Q: The target is a DUF4143 domain-containing protein, possibly just one domain of it, with this sequence: MDYALVKEQGVTFAVVVVKSHALNNVHSRDDLKMSYQPYFPGAHIILMAQNSRGVPQYYGKTDIVNFLSRIDHRRLPWKRKNI

The starting design is a 94-residue minibinder: NLSDESLLELGFRALSIANNGNDEEEVEEVAEVLEKRLGPDKIKKAEKLYKNYKDSGGDDDDDDIIIEADDSDDDDDDILIFAYFNILKYKKKK

Computed backbone of the complex, before any changes:
Amino acid sequence: MDYALVKEQGVTFAVVVVKSHALNNVHSRDDLKMSYQPYFPGAHIILMAQNSRGVPQYYGKTDIVNFLSRIDHRRLPWKRKNI
Amino acid sequence: NLSDESLLELGFRALSIANNGNDEEEVEEVAEVLEKRLGPDKIKKAEKLYKNYKDSGGDDDDDDIIIEADDSDDDDDDILIFAYFNILKYKKKK
């Protein structure tokens, strides 16, 4: 699992990398997002996938994904964890 | 620019205001800094962004939007525009 956990100014969220098809499946993406919650207690979970051009798409809380869409995703503190 | 960390800090302060609330003095301080950095044209962009967001029924829901990142390089102004957008969300809820 590739993820970026951000704890800044009283806002805590985790960006988790998923496959593009998983992000675009409107019937299952919320369940997928919720499945990551136990790994990041107290954080908002944000799903991210990159399209074929490498452009990120984000799914999650409106204010957080709007913020993330305006920054270069490479500035996030990416880490890798086996689950 | 040396202010990269300050730029992200302003963005996070505005996000915190929109989600958690803060004292009114901090809200006005952040708003004043943003207004000086943006100038009137970009303030109009942020106000238009907020009006479009509100017209689409945006703010009172929990999560569940998908958004694609903007492919603009060097988006310092976009971070500030979004930060001001979050200030508008807070002020309008009051």

A: All structures and binding outcomes here are computed predictions, with nothing measured in an assay.

Q: The binder's F12, in helix 1, nestles among target V6, E8, Q9, F13 and F67, while its F82, in helix 4, lies against target N66 and F67. Is predicted binding impaired by F12N/F82I?

A: Yes, impaired, and the model can no longer place the binder reliably. Losing both rings probably strips the cover from a largely hydrophobic patch, though their separate effects are unknown.

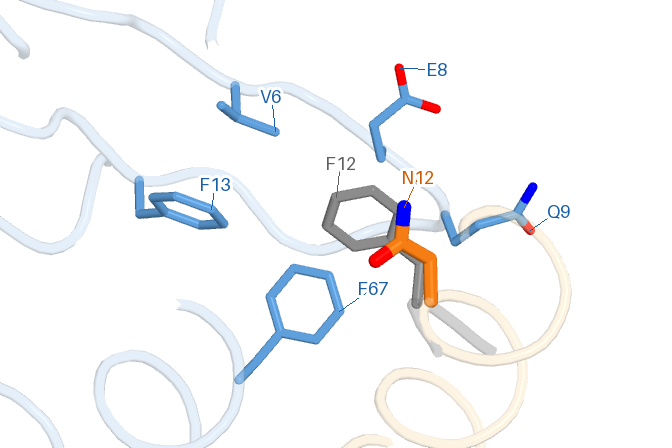
F12N laid onto the earlier pose near target V6, F13 and F67, with the old side chain gray, the new one orange and target residues blue. Dashes in these pictures mark polar contacts in a single prediction; the text counts only contacts that most of the models share.

Q: Binder I65, in strand 1, pairs its backbone with target G60 and touches T62 and V65. What is the expected outcome of I65S?

A: Likely comparable to the starting design. Serine keeps the pairing and trades the V65 contact for a hydrogen bond to T62, which may compensate.

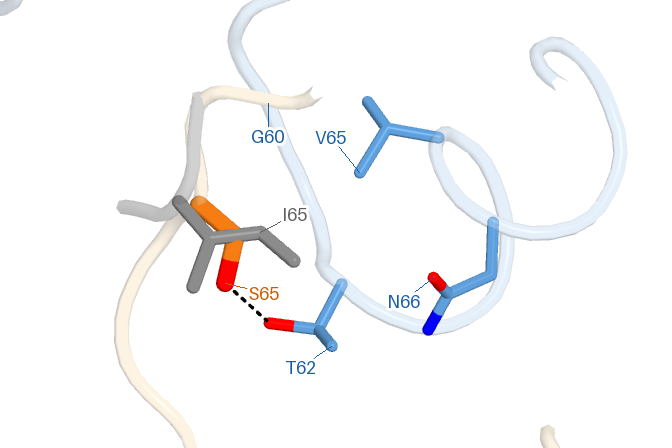
I65S beside target G60, T62 and V65.

Q: Binder L49, in helix 3, has no consistent target contact. Its loop residue D64 forms a salt bridge with target K33, rests on Y59 and sits near the like-charged D30. True or false: L49Q/D64I would boost predicted affinity.

A: False; it goes down, and no dependable complex emerges. Isoleucine cannot keep the salt bridge, and glutamine might unsettle the binder's own fold, so either could be responsible.

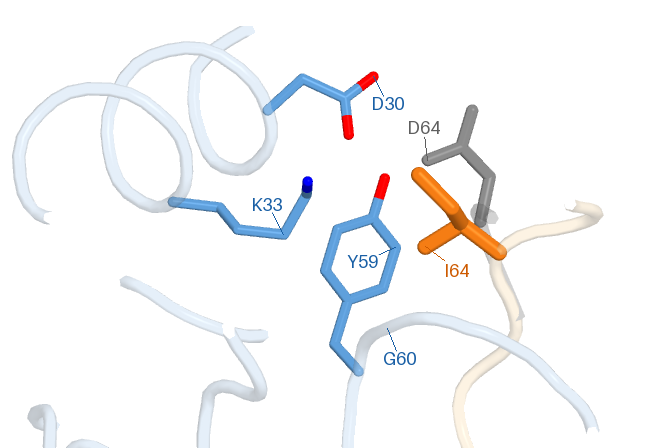
D64I near target D30, K33 and Y59.

Q: Binder N19, in helix 1, hydrogen-bonds to target K61, and binder D75, in helix 4, makes no lasting contact. Suppose N19R/D75R were introduced. What would happen to binding?

A: It would likely improve greatly, making this the best design so far. R19 reaches target V11, hydrogen-bonds to H44 and forms a salt bridge with D63, while the binder's R75 meets target D72. The binder loop before strand 1 gains backbone hydrogen bonds to target K61 and T62, though binder K89 loses its bridge to target D63. Both arginines find acidic partners, a plausible reason, but this mutant cannot divide the credit.

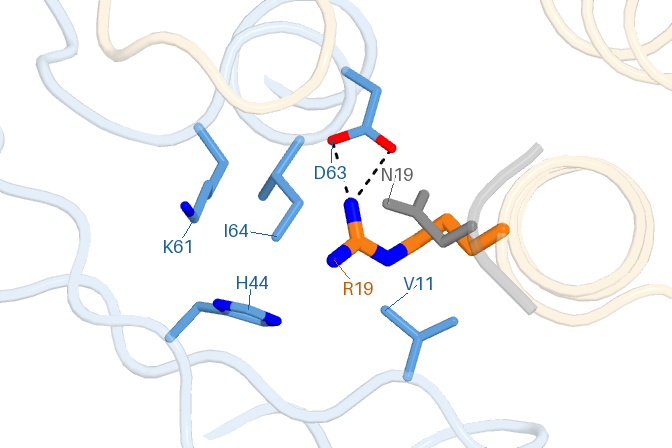
N19R among target V11, H44, K61 and D63.

Q: With both arginines carried forward, binder D78 in helix 4 leans on target R70. Is predicted binding lost with D78Y?

A: No, it's preserved, without enough gain to keep the change. Tyrosine also leans on R70, while binder A69 slips off target S69. A negative charge seems unnecessary here.

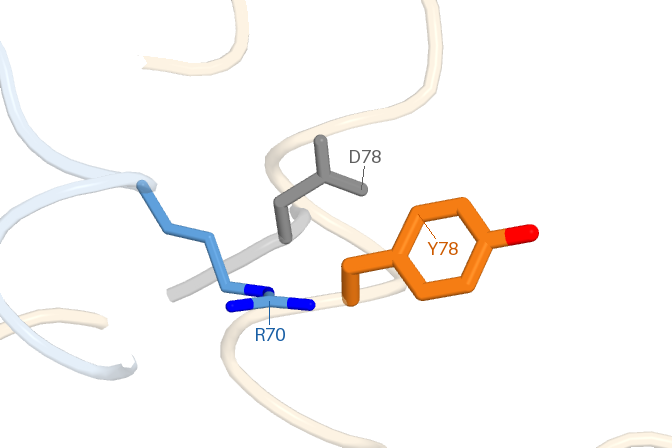
D78Y next to target R70.

Q: Binder A69, just past strand 1, shares a backbone hydrogen bond with target P56 and fits against P56 and S69. Does A69M classify as affinity-enhancing, affinity-reducing or neutral?

A: Strongly affinity-reducing in the prediction, with no trustworthy placement of the binder. Methionine probably needs more room than exists where the two backbones meet.

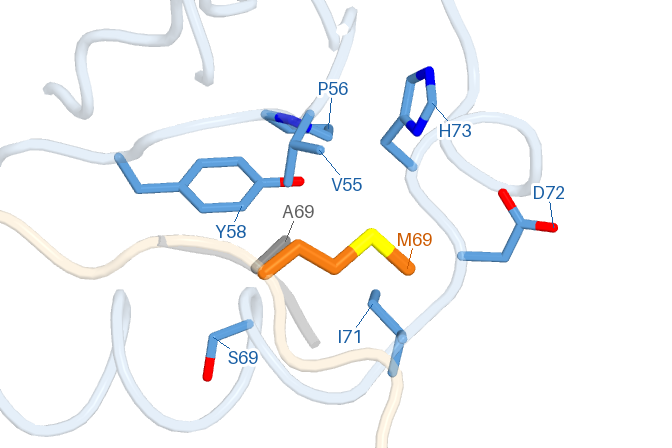
A69M near target P56, Y58 and S69.

Q: The binder's loop residue D63 hydrogen-bonds through its backbone to target T62, and its A69 still sits against target P56 and S69. Is modelled binding impaired by D63E/A69L?

A: Yes, impaired. E63 loses those bonds and lands near the like-charged target D30, and L69 only grazes target V55. Binder I65, I67 and D70 also lose contacts with target V65 or S69. Crowding at position 69 would fit the methionine result, although E63 may contribute.

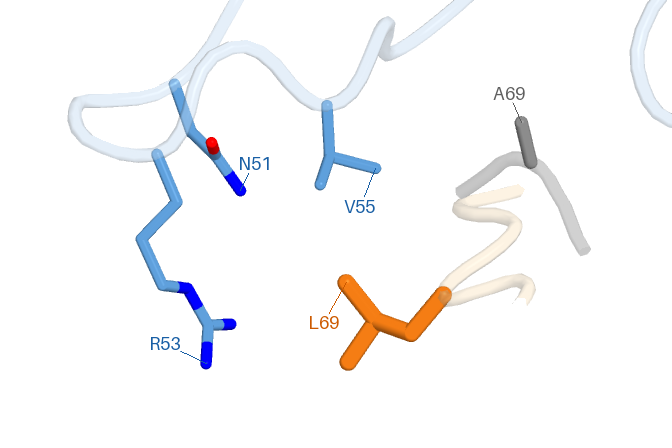
A69L near target N51, R53 and V55, with the old binder laid onto the new pose.

Q: Binder I66, in strand 1, touches target L23. How is I66M expected to compare with the best design so far?

A: Likely comparable, so isoleucine stays. Methionine reaches L23 too, suggesting that either hydrophobic shape serves.

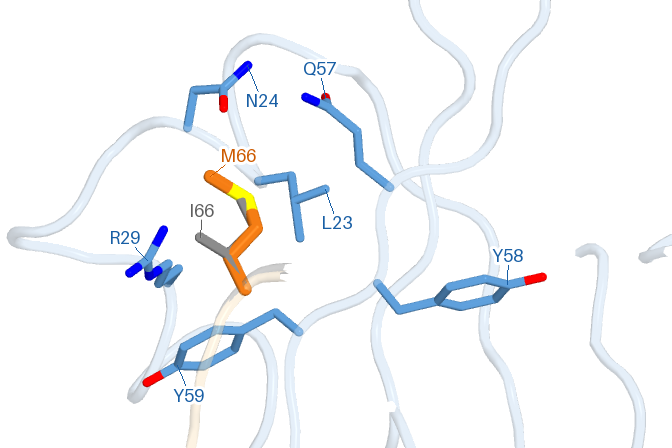
I66M beside target L23, N24 and Y59.

Q: Binder I67 pairs its backbone with target Y58 and contacts V65, N66 and S69. Binder F82 lies against target N66, F67 and R70. True or false: I67V/F82Y would boost affinity.

A: True, predicted affinity goes up, and both changes join the best design so far. V67 keeps the pairing and the V65 contact while drawing back from N66 and S69. Y82 retains the ring's contacts and adds a hydrogen bond to the backbone of target D63. That bond is a plausible source of the gain, but neither change is tested alone.

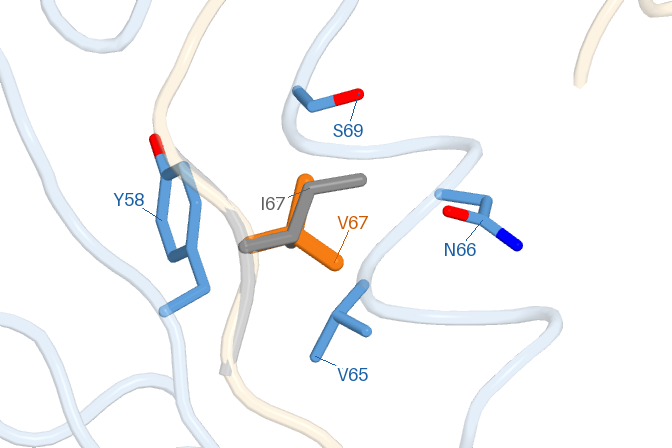
I67V among target Y58, V65, N66 and S69.

Q: Binder R19 engages target V11, H44 and D63, and binder E68, in strand 1, rests on target V55 and Q57. What would happen to binding if R19I/E68L were introduced?

A: It would probably weaken. I19 touches target K61, D63 and I64 but offers no salt bridge or hydrogen bond, and L68 keeps only V55. Binder D61 and D63 lose their backbone pairing with target T62. Binder K89 regains its salt bridge, apparently too little to make up for the lost polar contacts.

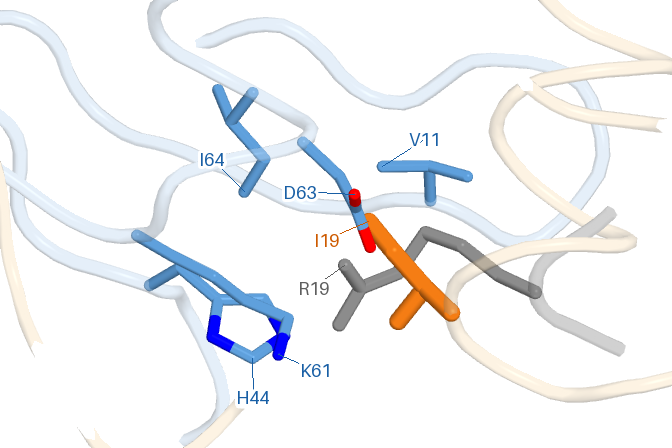
R19I near target V11, H44, K61, D63 and I64.

Q: R19N alone restores the binder's original residue, replacing the arginine that links target V11, H44 and D63. Is binding lost?

A: Yes, predicted binding declines sharply. Asparagine hydrogen-bonds to target K61 and D63, but the H44 bond and salt bridge disappear, as does the binder loop's backbone pairing with target T62. A few gains elsewhere fail to compensate. This isolates R19 as important, probably for its reach and positive charge, which both asparagine and isoleucine lack.

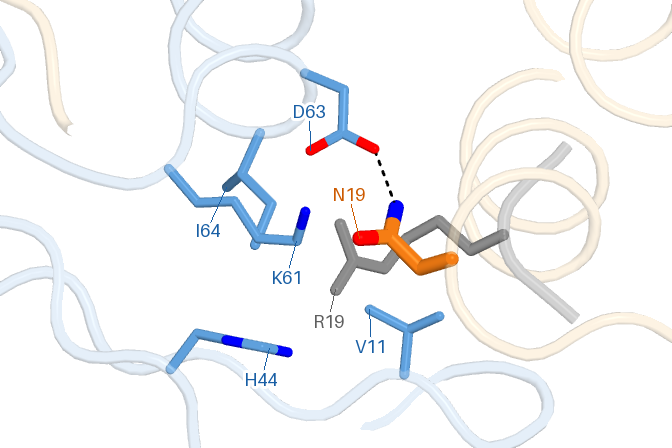
R19N near target H44, K61 and D63.

Q: Binder I65 touches target T62 and V65, binder V67 touches V65, and their backbones pair with target G60 and Y58. How would you classify the predicted effect of I65L/V67I on affinity?

A: Neutral, so neither is kept. Both pairings survive, L65 makes the same contacts, and I67 recovers target N66 and S69. This hints that Y82 mattered more than V67 earlier, although the leucine clouds the comparison.

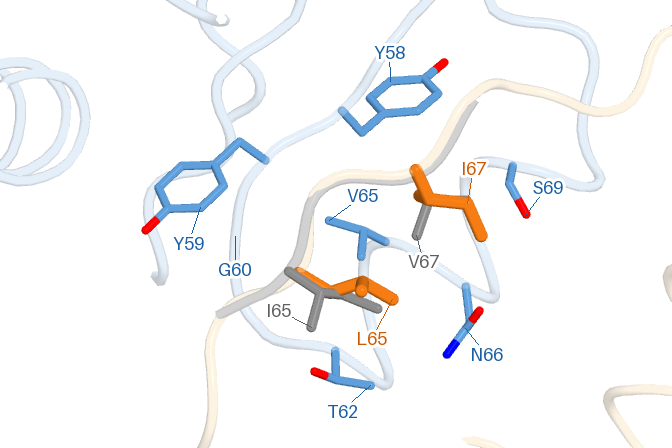
I65L/V67I along target Y58, G60, T62, V65, N66 and S69.

Q: Binder D78 still rests against target R70. Is binding impaired by D78S?

A: Not at all; it's predicted to be enhanced, and this becomes the best design so far. S78 keeps the contact and hydrogen-bonds to R70 through both backbone and side chain. Binder F12 gains contact with target Q9, while binder D61 lets go of target T62 and D63. Since tyrosine was neutral, the benefit probably comes from a small residue suited to those bonds, beyond simply removing the charge.

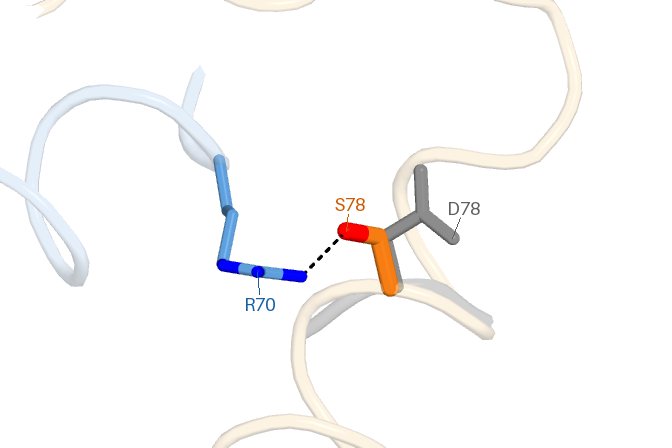
D78S next to target R70.

Q: In this design, binder I66 only brushes target L23, N24, R29, Y58 and Y59, while binder A69 holds to target P56. What is the expected outcome of I66E/A69I?

A: Likely severely impaired, with the binder's position left uncertain. Every larger residue tried at 69 has accompanied a decline, so crowding is suspect again. A charge near target L23 could also hurt.

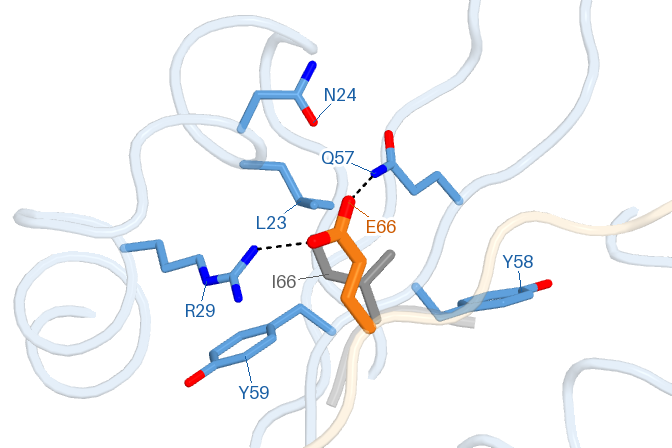
I66E near target L23, R29 and Y59.

Q: Binder E68 now hydrogen-bonds to target N51 as well as lying across V55 and Q57. True or false: E68K would boost affinity.

A: False; predicted affinity stays level, and glutamate remains. Lysine drops the N51 bond but still covers V55 and Q57, and binder D61 regains contact with target D63. The sign of the charge seems to matter little.

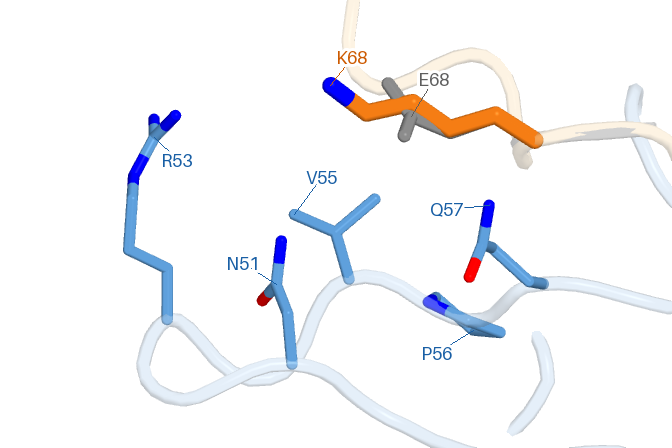
E68K beside target N51, V55 and Q57.

Q: The binder's D63 has a backbone hydrogen bond to target T62. Suppose it became proline, D63P. What would binding do?

A: Probably change little, so aspartate stays. Proline keeps the bond, and binder D62 gains a salt bridge with target K61. The backbone seems to do the work at this position.

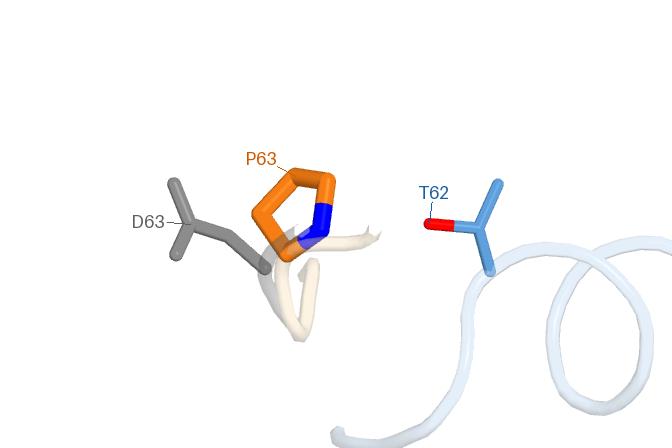
D63P next to target T62.

Q: Binder D63 bonds to target T62, and binder D70, in the loop after strand 1, pairs its backbone with target S69. Is predicted binding lost with D63E/D70K?

A: No, it's preserved, and neither change is adopted. E63 adds backbone pairing with T62. K70 keeps its bond to S69 and touches target R70 despite their like charges, so gains and repulsion may cancel. Tolerance of E63 here also points toward leucine as the trouble in D63E/A69L.

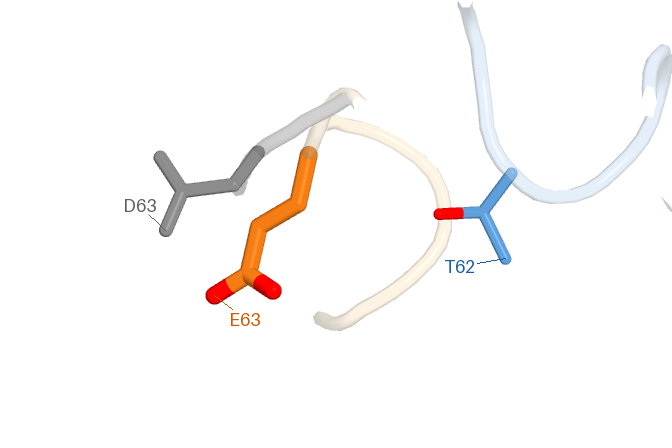
D63E next to target T62.

Q: Which design is best overall?

A: The one carrying N19R/I67V/D75R/D78S/F82Y, predicted to bind far better than the start, with a confidently modelled interface: NLSDESLLELGFRALSIARNGNDEEEVEEVAEVLEKRLGPDKIKKAEKLYKNYKDSGGDDDDDDIIVEADDSDDRDDSILIYAYFNILKYKKKK

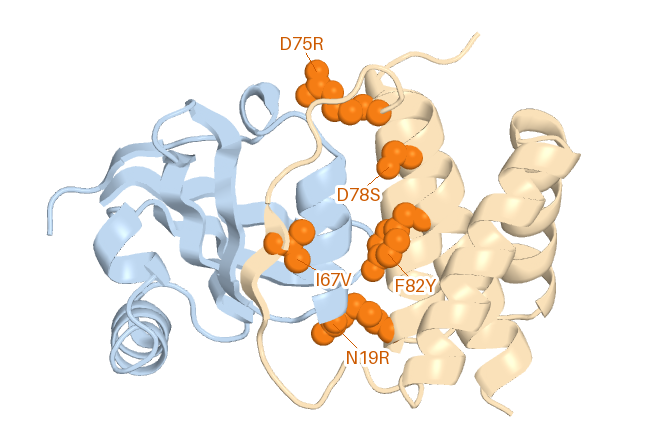
The whole final complex, with the target pale blue, the binder pale orange and side chains that differ from the start as orange spheres.

Q: What does this target want from a binder?

A: The predictions favor a strand and two helices working together. Binder positions 65, 67, 69 and 70 make backbone bonds to target G60, Y58, P56 and S69. Side chains at 65 to 68, and at loop position 63, tolerate some variety, but 69 is best left as alanine.

In helix 1, the clearest preference is arginine at 19, reaching target H44 and D63. In helix 4, a small hydrogen-bonding serine at 78 suits target R70. The best design also has aromatic F12 and Y82 against target F67, the binder's R75 paired with target D72, and its D64 paired with target K33, though these were only changed alongside other residues.

The predictions argue against bulk at 69, a shorter uncharged residue at 19, and removing both aromatic rings. Mutants that put isoleucine at 64 or glutamate at 66 also fare poorly, though their companion changes may be to blame.